# Nanobody mutations against a Bdellovibrionota DUF4911 protein

The target is a DUF4911 domain-containing protein from Bdellovibrionota.

Target sequence: MANPSKSTPMNIPNDPTQSILKWIRLRSEDSAFVYTVLEASEGVCAYSTLEHRPGDRHRDIELIVPIGFISEVDRILADLVTQLEGECYVLPESPESKQNS

Starting nanobody, numbered sequentially like the target: QVQLVESGGGLVRTGGSLRLSCAASGSISDILVFKWYRQAPGLQREWIATIIDERTTSYASSVEGRFTGSRENEETVYLYLNNLEPEDTAVYYCEVEDIRTDPTYWGQGTQVTVSS

All structures and binding outcomes here are computational predictions, and none has been measured.

## CDR2 and neighbouring positions

Thr50Asp, in CDR2, is expected to hurt binding. Thr50 only grazes the target's Gly86 and Tyr89, and the mutant cannot be placed reliably on the target. A carboxylate may be costly in this spot, where it would give up water without an evident positive partner.

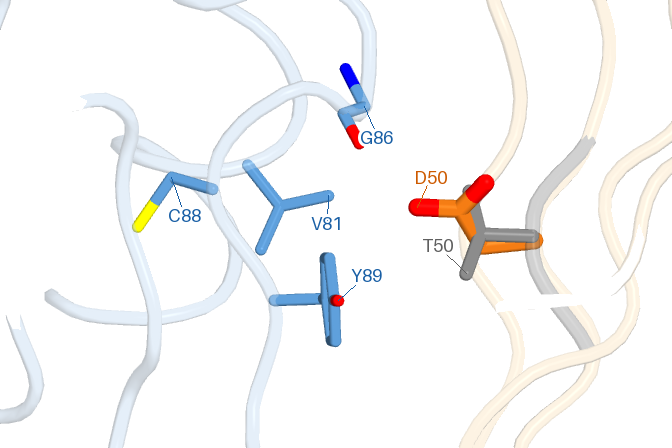
Thr50Asp, overlaid on the earlier pose near the target's Gly86 and Tyr89, with the old side chain gray, the new one orange and target residues blue. Each close-up shows one of several predicted models, with close polar atoms joined by dashes; some don't hold up in repeat predictions, and the text doesn't count them.

Arg55Tyr/Thr56Ala/Ser58His/Asp102Gly is expected to make little difference. In CDR2, position 55 has no stable contact either way, Ala56 still meets the target's Val90, and His58 reaches the target's Ala78 as well as Val81. In CDR3, Gly102 removes a negative charge near the target's Asp56. These apparent gains bring no net benefit, and the starting design remains the current lead.

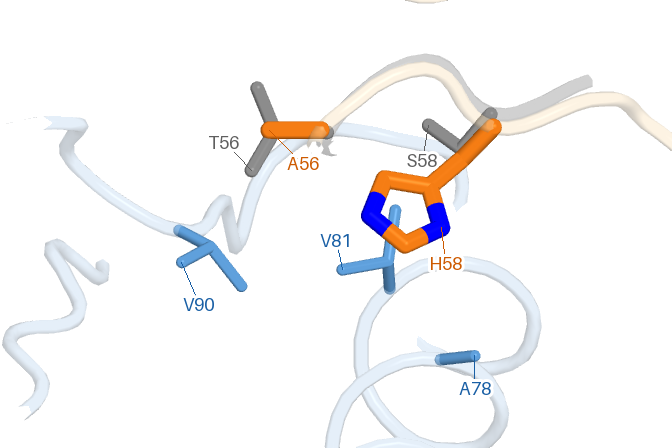
Ser58His and Thr56Ala with the target's Ala78, Val81 and Val90.

Arg55Glu is also expected to be neutral. Neither side chain holds a contact with the target, which probably explains why even a charge reversal is tolerated. The current lead keeps Arg55.

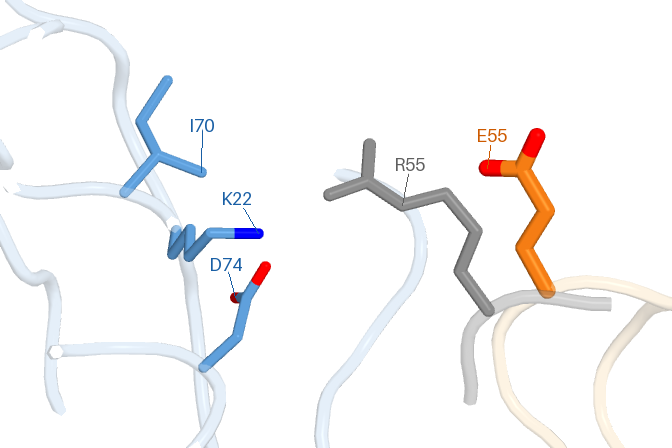
Arg55Glu with the target's Lys22, Ile70 and Asp74.

Thr50Glu/Ser58Asn/Ile99Leu is expected to hurt substantially. In the current lead, Ser58 touches the target's Val81, while Ile99 in CDR3 rests against the target's Leu91 and hydrogen-bonds to Arg25 through its backbone. The mutant has no dependable binding pose. A second acid at position 50 is a plausible cause, although the other mutations may contribute.

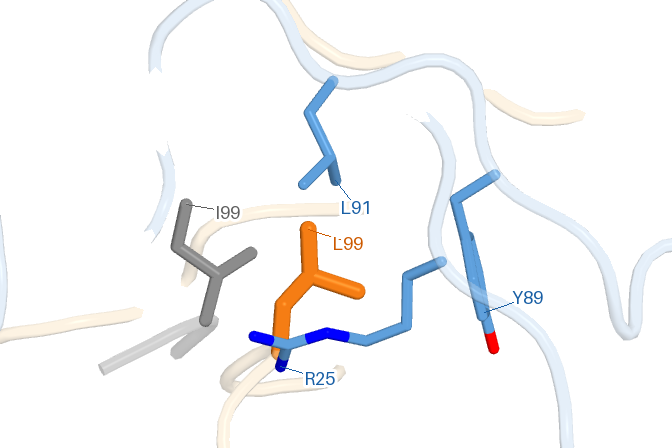
Ile99Leu with the target's Arg25, Tyr89 and Leu91.

A large loss of binding is expected from Val33Lys/Thr56Tyr/Ser58Asp. The original residues lie against the target's Tyr89, Val90 and Val81, respectively, and the mutant's placement is uncertain. Charges at CDR1 position 33 and at position 58 probably suit these largely nonpolar partners poorly, and the ring at 56 may be too bulky.

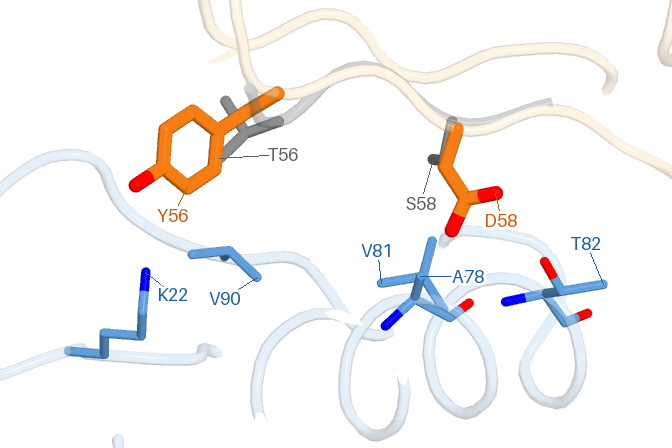
Thr56Tyr and Ser58Asp, overlaid on the earlier pose near the target's Val81, Thr82 and Val90.

Lys35Ala/Ile52Asp/Ile99Val is expected to hurt badly. Lys35, in CDR1, forms a salt bridge with the target's Glu87, hydrogen-bonds to the Gly86 backbone and lies along Tyr89. The binder's Ile52 covers the target's Tyr89 and Pro92. No reliable complex emerges, plausibly because alanine cannot make the lysine's bonds and aspartate puts charge on a nonpolar patch. The effect of shortening Ile99 cannot be separated, and the current lead is unchanged.

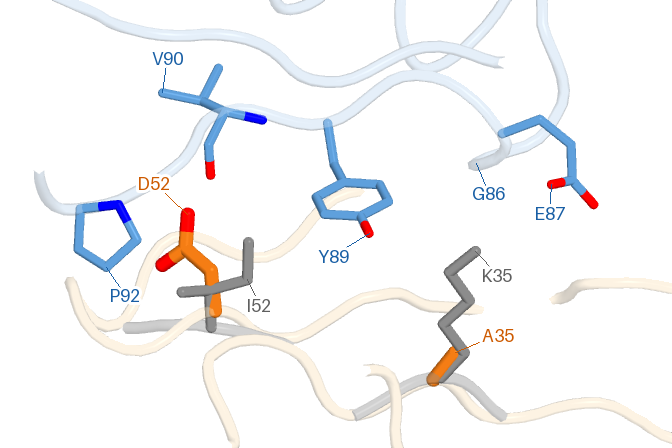
Ile52Asp and Lys35Ala, overlaid on the earlier pose near the target's Gly86, Glu87, Tyr89 and Pro92.

## CDR3 and the target's Arg25 and Glu93

Asp53Asn/Thr56Ile/Ser58Asn/Arg100Tyr is expected to help, and this design becomes the current lead. In CDR3, Arg100 had a salt bridge with the target's Glu93 and hydrogen bonds to the Ser94 and Pro95 backbone. Tyr100 hydrogen-bonds to the target's Glu93, Ser97 and Ser94 backbone, and lies against Glu93, Pro95 and Lys98. Ile56 extends from the target's Val90 to Pro92, while Asn53 and Asn58 keep their predecessors' contacts.

Elsewhere, the binder's Asp30 gains a salt bridge with the target's Lys98, and Lys35 loses its bridge with the target's Glu87. Broader packing at 56 and 100 may explain the gain, but neither mutation is tested alone.

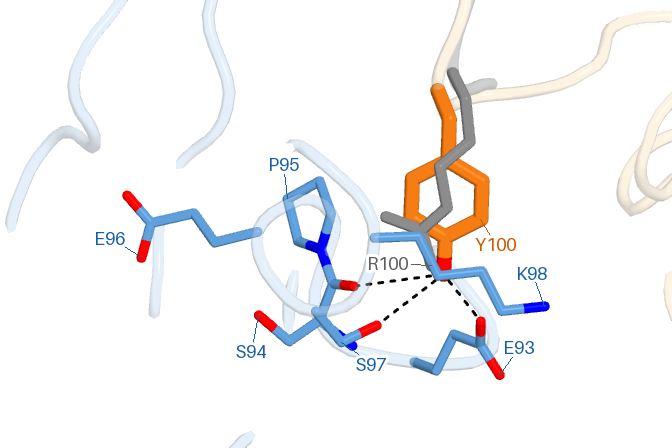
Arg100Tyr with the target's Glu93, Ser94, Pro95, Ser97 and Lys98.

Glu97Tyr, in CDR3, is expected to hurt severely. Glu97 forms a salt bridge with the target's Arg25 and a hydrogen bond with Tyr89, and the mutant finds no convincing pose. In this background, the ring apparently fails to compensate for the lost pairing.

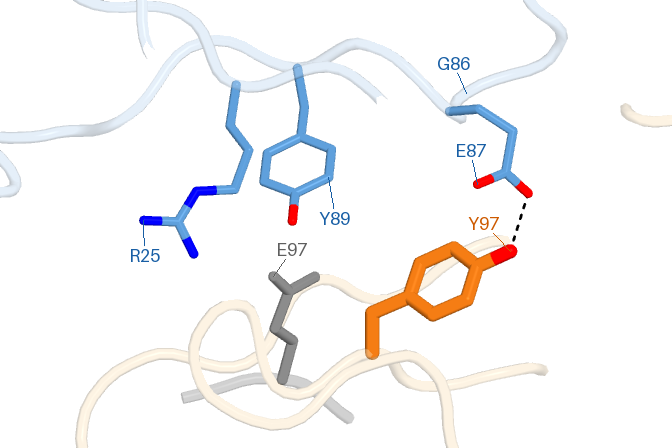
Glu97Tyr with the target's Arg25, Glu87 and Tyr89.

Ile31Met/Glu97Tyr/Pro103Arg is expected to help, and all three mutations enter the current lead. Tyr97 now hydrogen-bonds to the target's Arg25 and sits against both Arg25 and Tyr89. In CDR1, Met31 reaches the target's Glu93 and Lys98, whereas Ile31 had no lasting contact in the preceding lead. Position 103, in CDR3, has no stable contact before or after. The binder's Lys35 gains a hydrogen bond to the target's Tyr89, framework Trp47 meets the target's Thr82, and Tyr100 loses its bond to the target's Ser94.

Since Glu97Tyr alone is expected to hurt, its value evidently depends on Met31, Arg103 or both, perhaps through the shape of the loops.

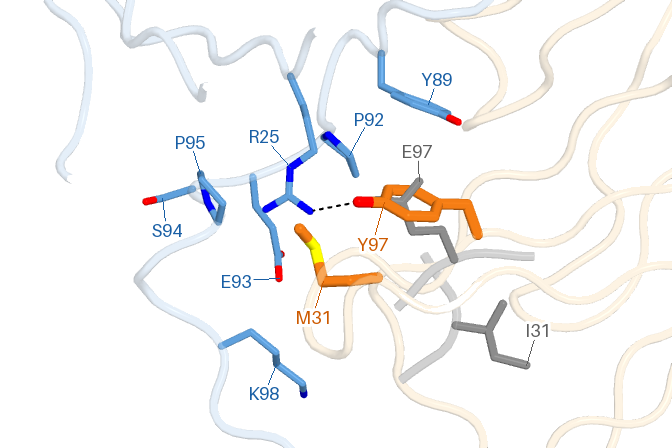
Glu97Tyr and Ile31Met with the target's Arg25, Tyr89, Glu93 and Lys98.

Asp102His is expected to hurt. In the current lead, Asp102 forms a salt bridge with the target's Arg25. Histidine offers a hydrogen bond instead and touches the target's His58. The charge pair probably matters more now that position 97 is no longer acidic, which would fit the earlier tolerance of Gly102. Asp102 stays.

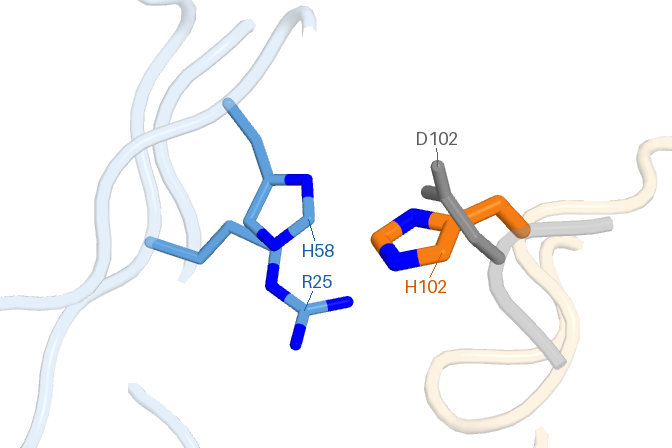
Asp102His with the target's Arg25 and His58.

## The CDR2 and CDR3 contacts together

Thr57Ile, in CDR2, is expected to help and is carried forward. Neither residue makes a steady contact with the target, although the binder's Ile52 regains contact with the target's Tyr89. Any benefit is presumably indirect, and the contacts do not establish its cause.

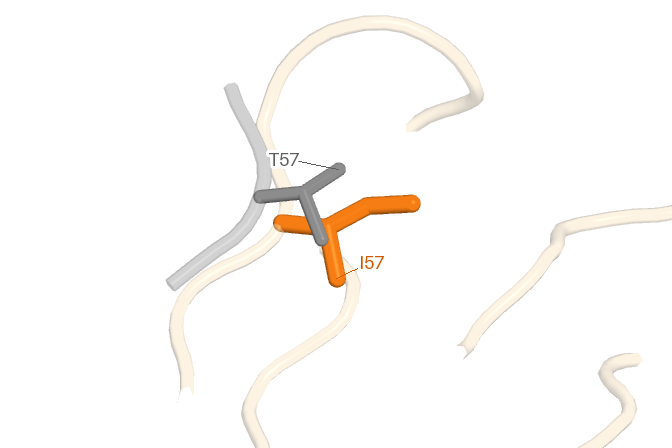
Thr57Ile, with no target residue close enough to be drawn.

Asn58Ser/Ile99Val/Tyr100Arg is expected to hurt considerably. Ser58 only brushes the target's Val81, which Asn58 contacts more fully, while Val99 preserves the contacts of Ile99. Arg100 replaces a hydrogen bond to the target's Glu93 with a salt bridge and still touches Lys98, and the binder's Asp30 ends up near the like-charged Glu93. The two returns to starting residues are the likelier causes, with the new salt bridge insufficient to offset the loss.

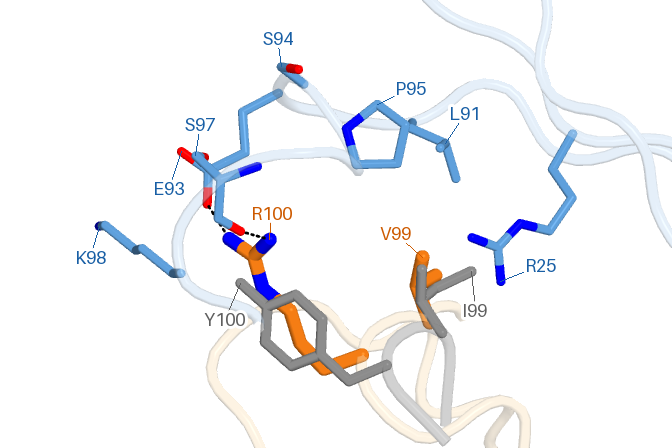
Tyr100Arg and Ile99Val with the target's Arg25, Leu91, Glu93 and Lys98.

Thr50Ser/Ile52Val/Ile99Val is expected to help, giving a new current lead. Each side chain loses a carbon. Ser50 grazes only the target's Gly86, Val52 keeps the target's Pro92 but leaves Tyr89, and Val99 retains the target's Leu91 and the backbone bond to Arg25. No contact is gained, so the improvement is unexplained, though a less crowded fit is possible. Valine at 99 is evidently acceptable in this setting.

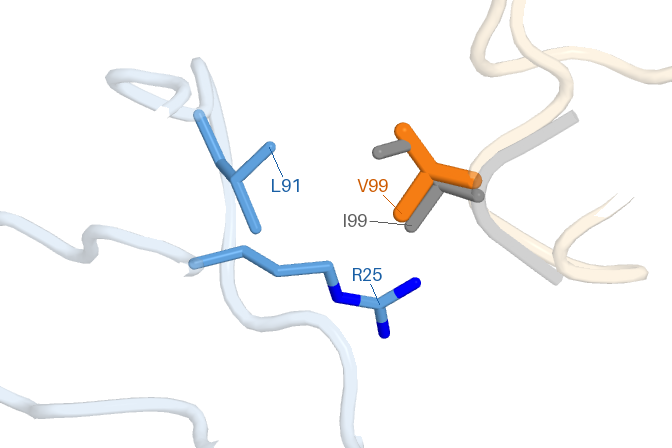
Ile99Val with the target's Arg25 and Leu91.

Arg55Asp is expected to leave binding about the same and is not retained. Like tyrosine and glutamate before it, aspartate forms no persistent contact, consistent with position 55 lying outside the interface.

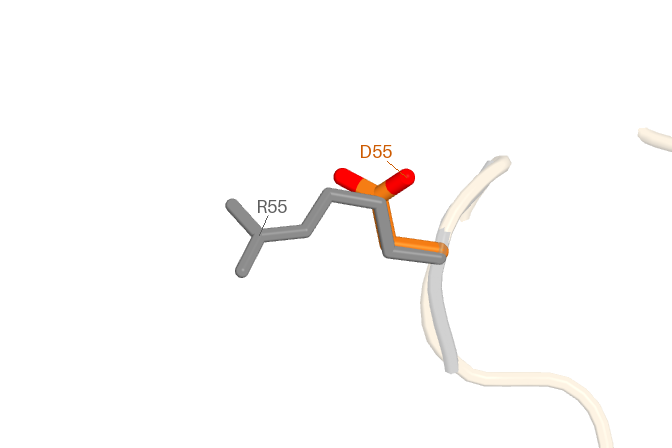
Arg55Asp, with no target residue near enough to be shown.

## Positions facing the target's Tyr89 strand

Lys35Pro/Ser50Gly/Ile56Phe/Tyr97Asp is expected to hurt heavily. Pro35 loses all the lysine's contacts with the target's Gly86, Glu87 and Tyr89, and Gly50 loses a marginal one with Gly86. Phe56 keeps the target's Val90 but not Pro92, while Asp97 leaves the target's Arg25 and scarcely reaches Tyr89. Hydrogen bonds from the binder's Tyr37, Tyr59 and Tyr100 to the target's Glu87, Thr82 and Glu93, respectively, also disappear. Such widespread loss suggests a loosened interface, possibly worsened by proline distorting the binder's strand.

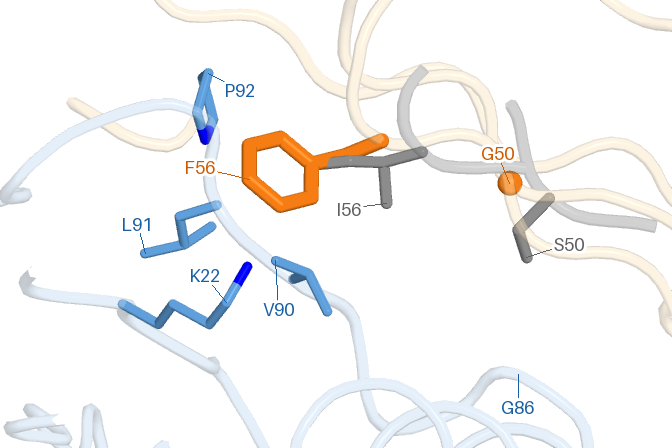
Ile56Phe and Ser50Gly with the target's Gly86, Val90 and Pro92.

On its own, Val99Gln is expected to hurt greatly. Val99 lies against the target's Leu91 and bonds to Arg25 through its backbone, and the mutant has no trustworthy pose. Glutamine could in principle keep that backbone bond, so the likely problem is a longer, polar side chain where compact, branched valine or isoleucine fits.

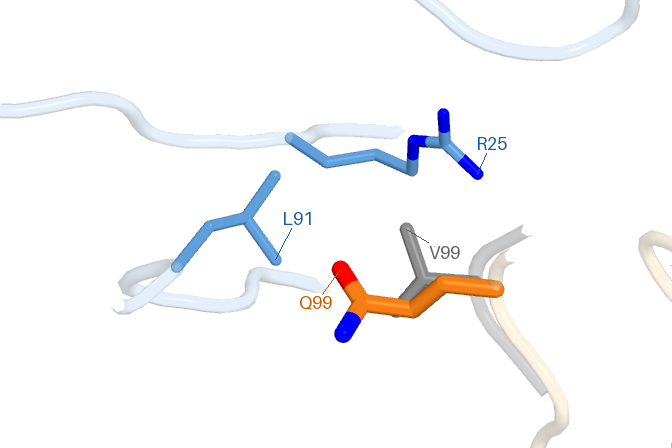
Val99Gln, overlaid on the earlier pose near the target's Arg25 and Leu91.

Ile56Val/Tyr97Asp/Val99Ile/Tyr100Met is expected to cause a large drop in binding. Val56 loses the target's Pro92 and only skims Val90. Asp97 contacts and hydrogen-bonds to the target's Tyr89 but gives up Arg25. Met100 touches the target's Lys98 and Gln99 without the tyrosine's bond to Glu93, and Lys35 loses its hydrogen bond to the target's Tyr89.

Ile99 adds contacts with the target's Arg25 and Tyr89, and Asp102 bonds to the target's Arg25 and His58. These gains apparently cannot make up for the lost rings and the shorter side chain at 56.

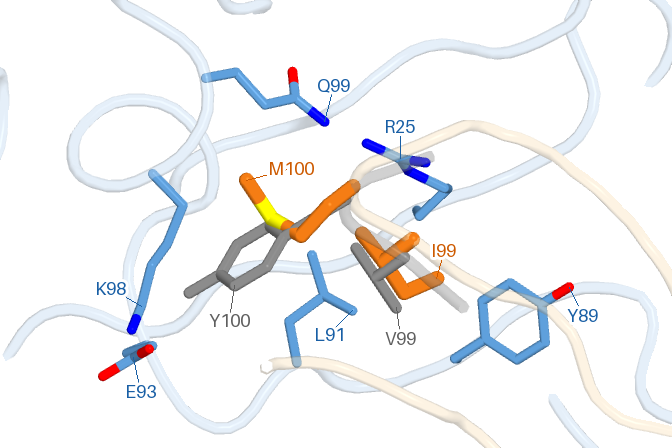
Val99Ile and Tyr100Met with the target's Arg25, Tyr89, Leu91, Glu93 and Lys98.

Val33Leu/Asn53Trp/Tyr97Trp is expected to hurt sharply. Val33 and Tyr97 both lie against the target's Tyr89, and Asn53 lightly contacts the target's Pro92. Every replacement is larger, and the complex can no longer be modelled with confidence. Crowding is a reasonable explanation, as is loss of the hydrogen bond between Tyr97 and the target's Arg25.

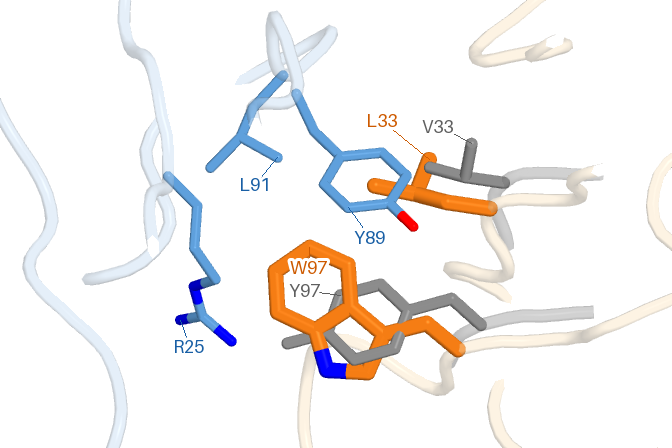
Tyr97Trp and Val33Leu with the target's Arg25, Tyr89 and Leu91.

Leu32Ile/Val52Ile/Arg55Asp is expected to have little effect, so the current lead stands. Position 32, in CDR1, and position 55 make no steady contacts, and Ile52 meets the target's Pro92 just as Val52 does. Either branched side chain appears to serve at 52.

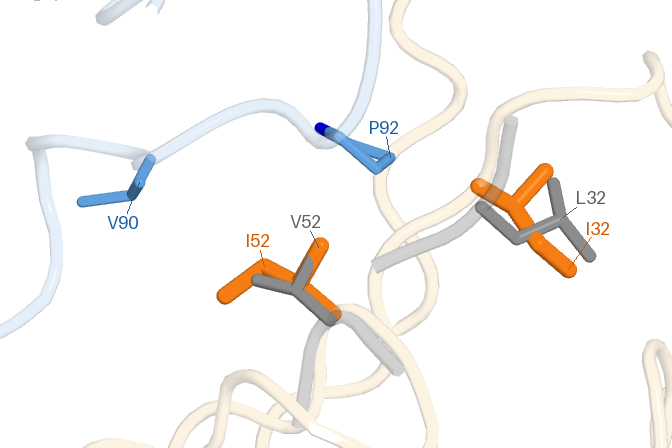
Val52Ile and Leu32Ile with the target's Val90 and Pro92.

## The complete interface

The best design is the one produced by Thr50Ser/Ile52Val/Ile99Val. Relative to the start, it carries Ile31Met/Thr50Ser/Ile52Val/Asp53Asn/Thr56Ile/Thr57Ile/Ser58Asn/Glu97Tyr/Ile99Val/Arg100Tyr/Pro103Arg. It is expected to bind far better, and its interface is predicted with confidence.

Final sequence: QVQLVESGGGLVRTGGSLRLSCAASGSISDMLVFKWYRQAPGLQREWIASIVNERIINYASSVEGRFTGSRENEETVYLYLNNLEPEDTAVYYCEVYDVYTDRTYWGQGTQVTVSS

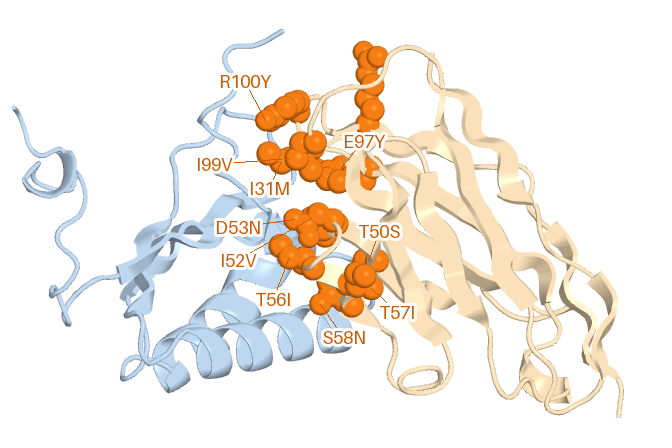
The final complex, with the target pale blue, the binder pale orange and side chains that differ from the start shown as orange spheres.

The predictions favor modestly sized hydrophobic residues along the target's stretch from Tyr89 to Pro92. The binder supplies Val33 against Tyr89, valine or isoleucine at 52 against Pro92, Ile56 across Val90 and Pro92, and Val99 against Leu91. Ile57 is favored too, without direct contact.

Polar contacts flank this core. The binder's Lys35 engages the target's Gly86, Glu87 and Tyr89, and Tyr37 also bonds to Glu87. The binder's Trp47, Asn58 and Tyr59 backbone hold the region around the target's Val81 and Thr82. At the target's Arg25 and Glu93, the predictions favor Tyr97 and Tyr100, which combine packing with hydrogen bonding, though Tyr97 is favored only in the company of Met31 and Arg103. Aspartate is preferred to histidine at 102, while position 55 accepts varied chemistry.

The predictions argue against an acid at binder position 50 and glutamine at 99. With less certainty, because the mutations come in groups, they also disfavor replacing Lys35, putting charges at 33, 52 or 58, exchanging Tyr97 for aspartate, and adding bulk around the target's Tyr89.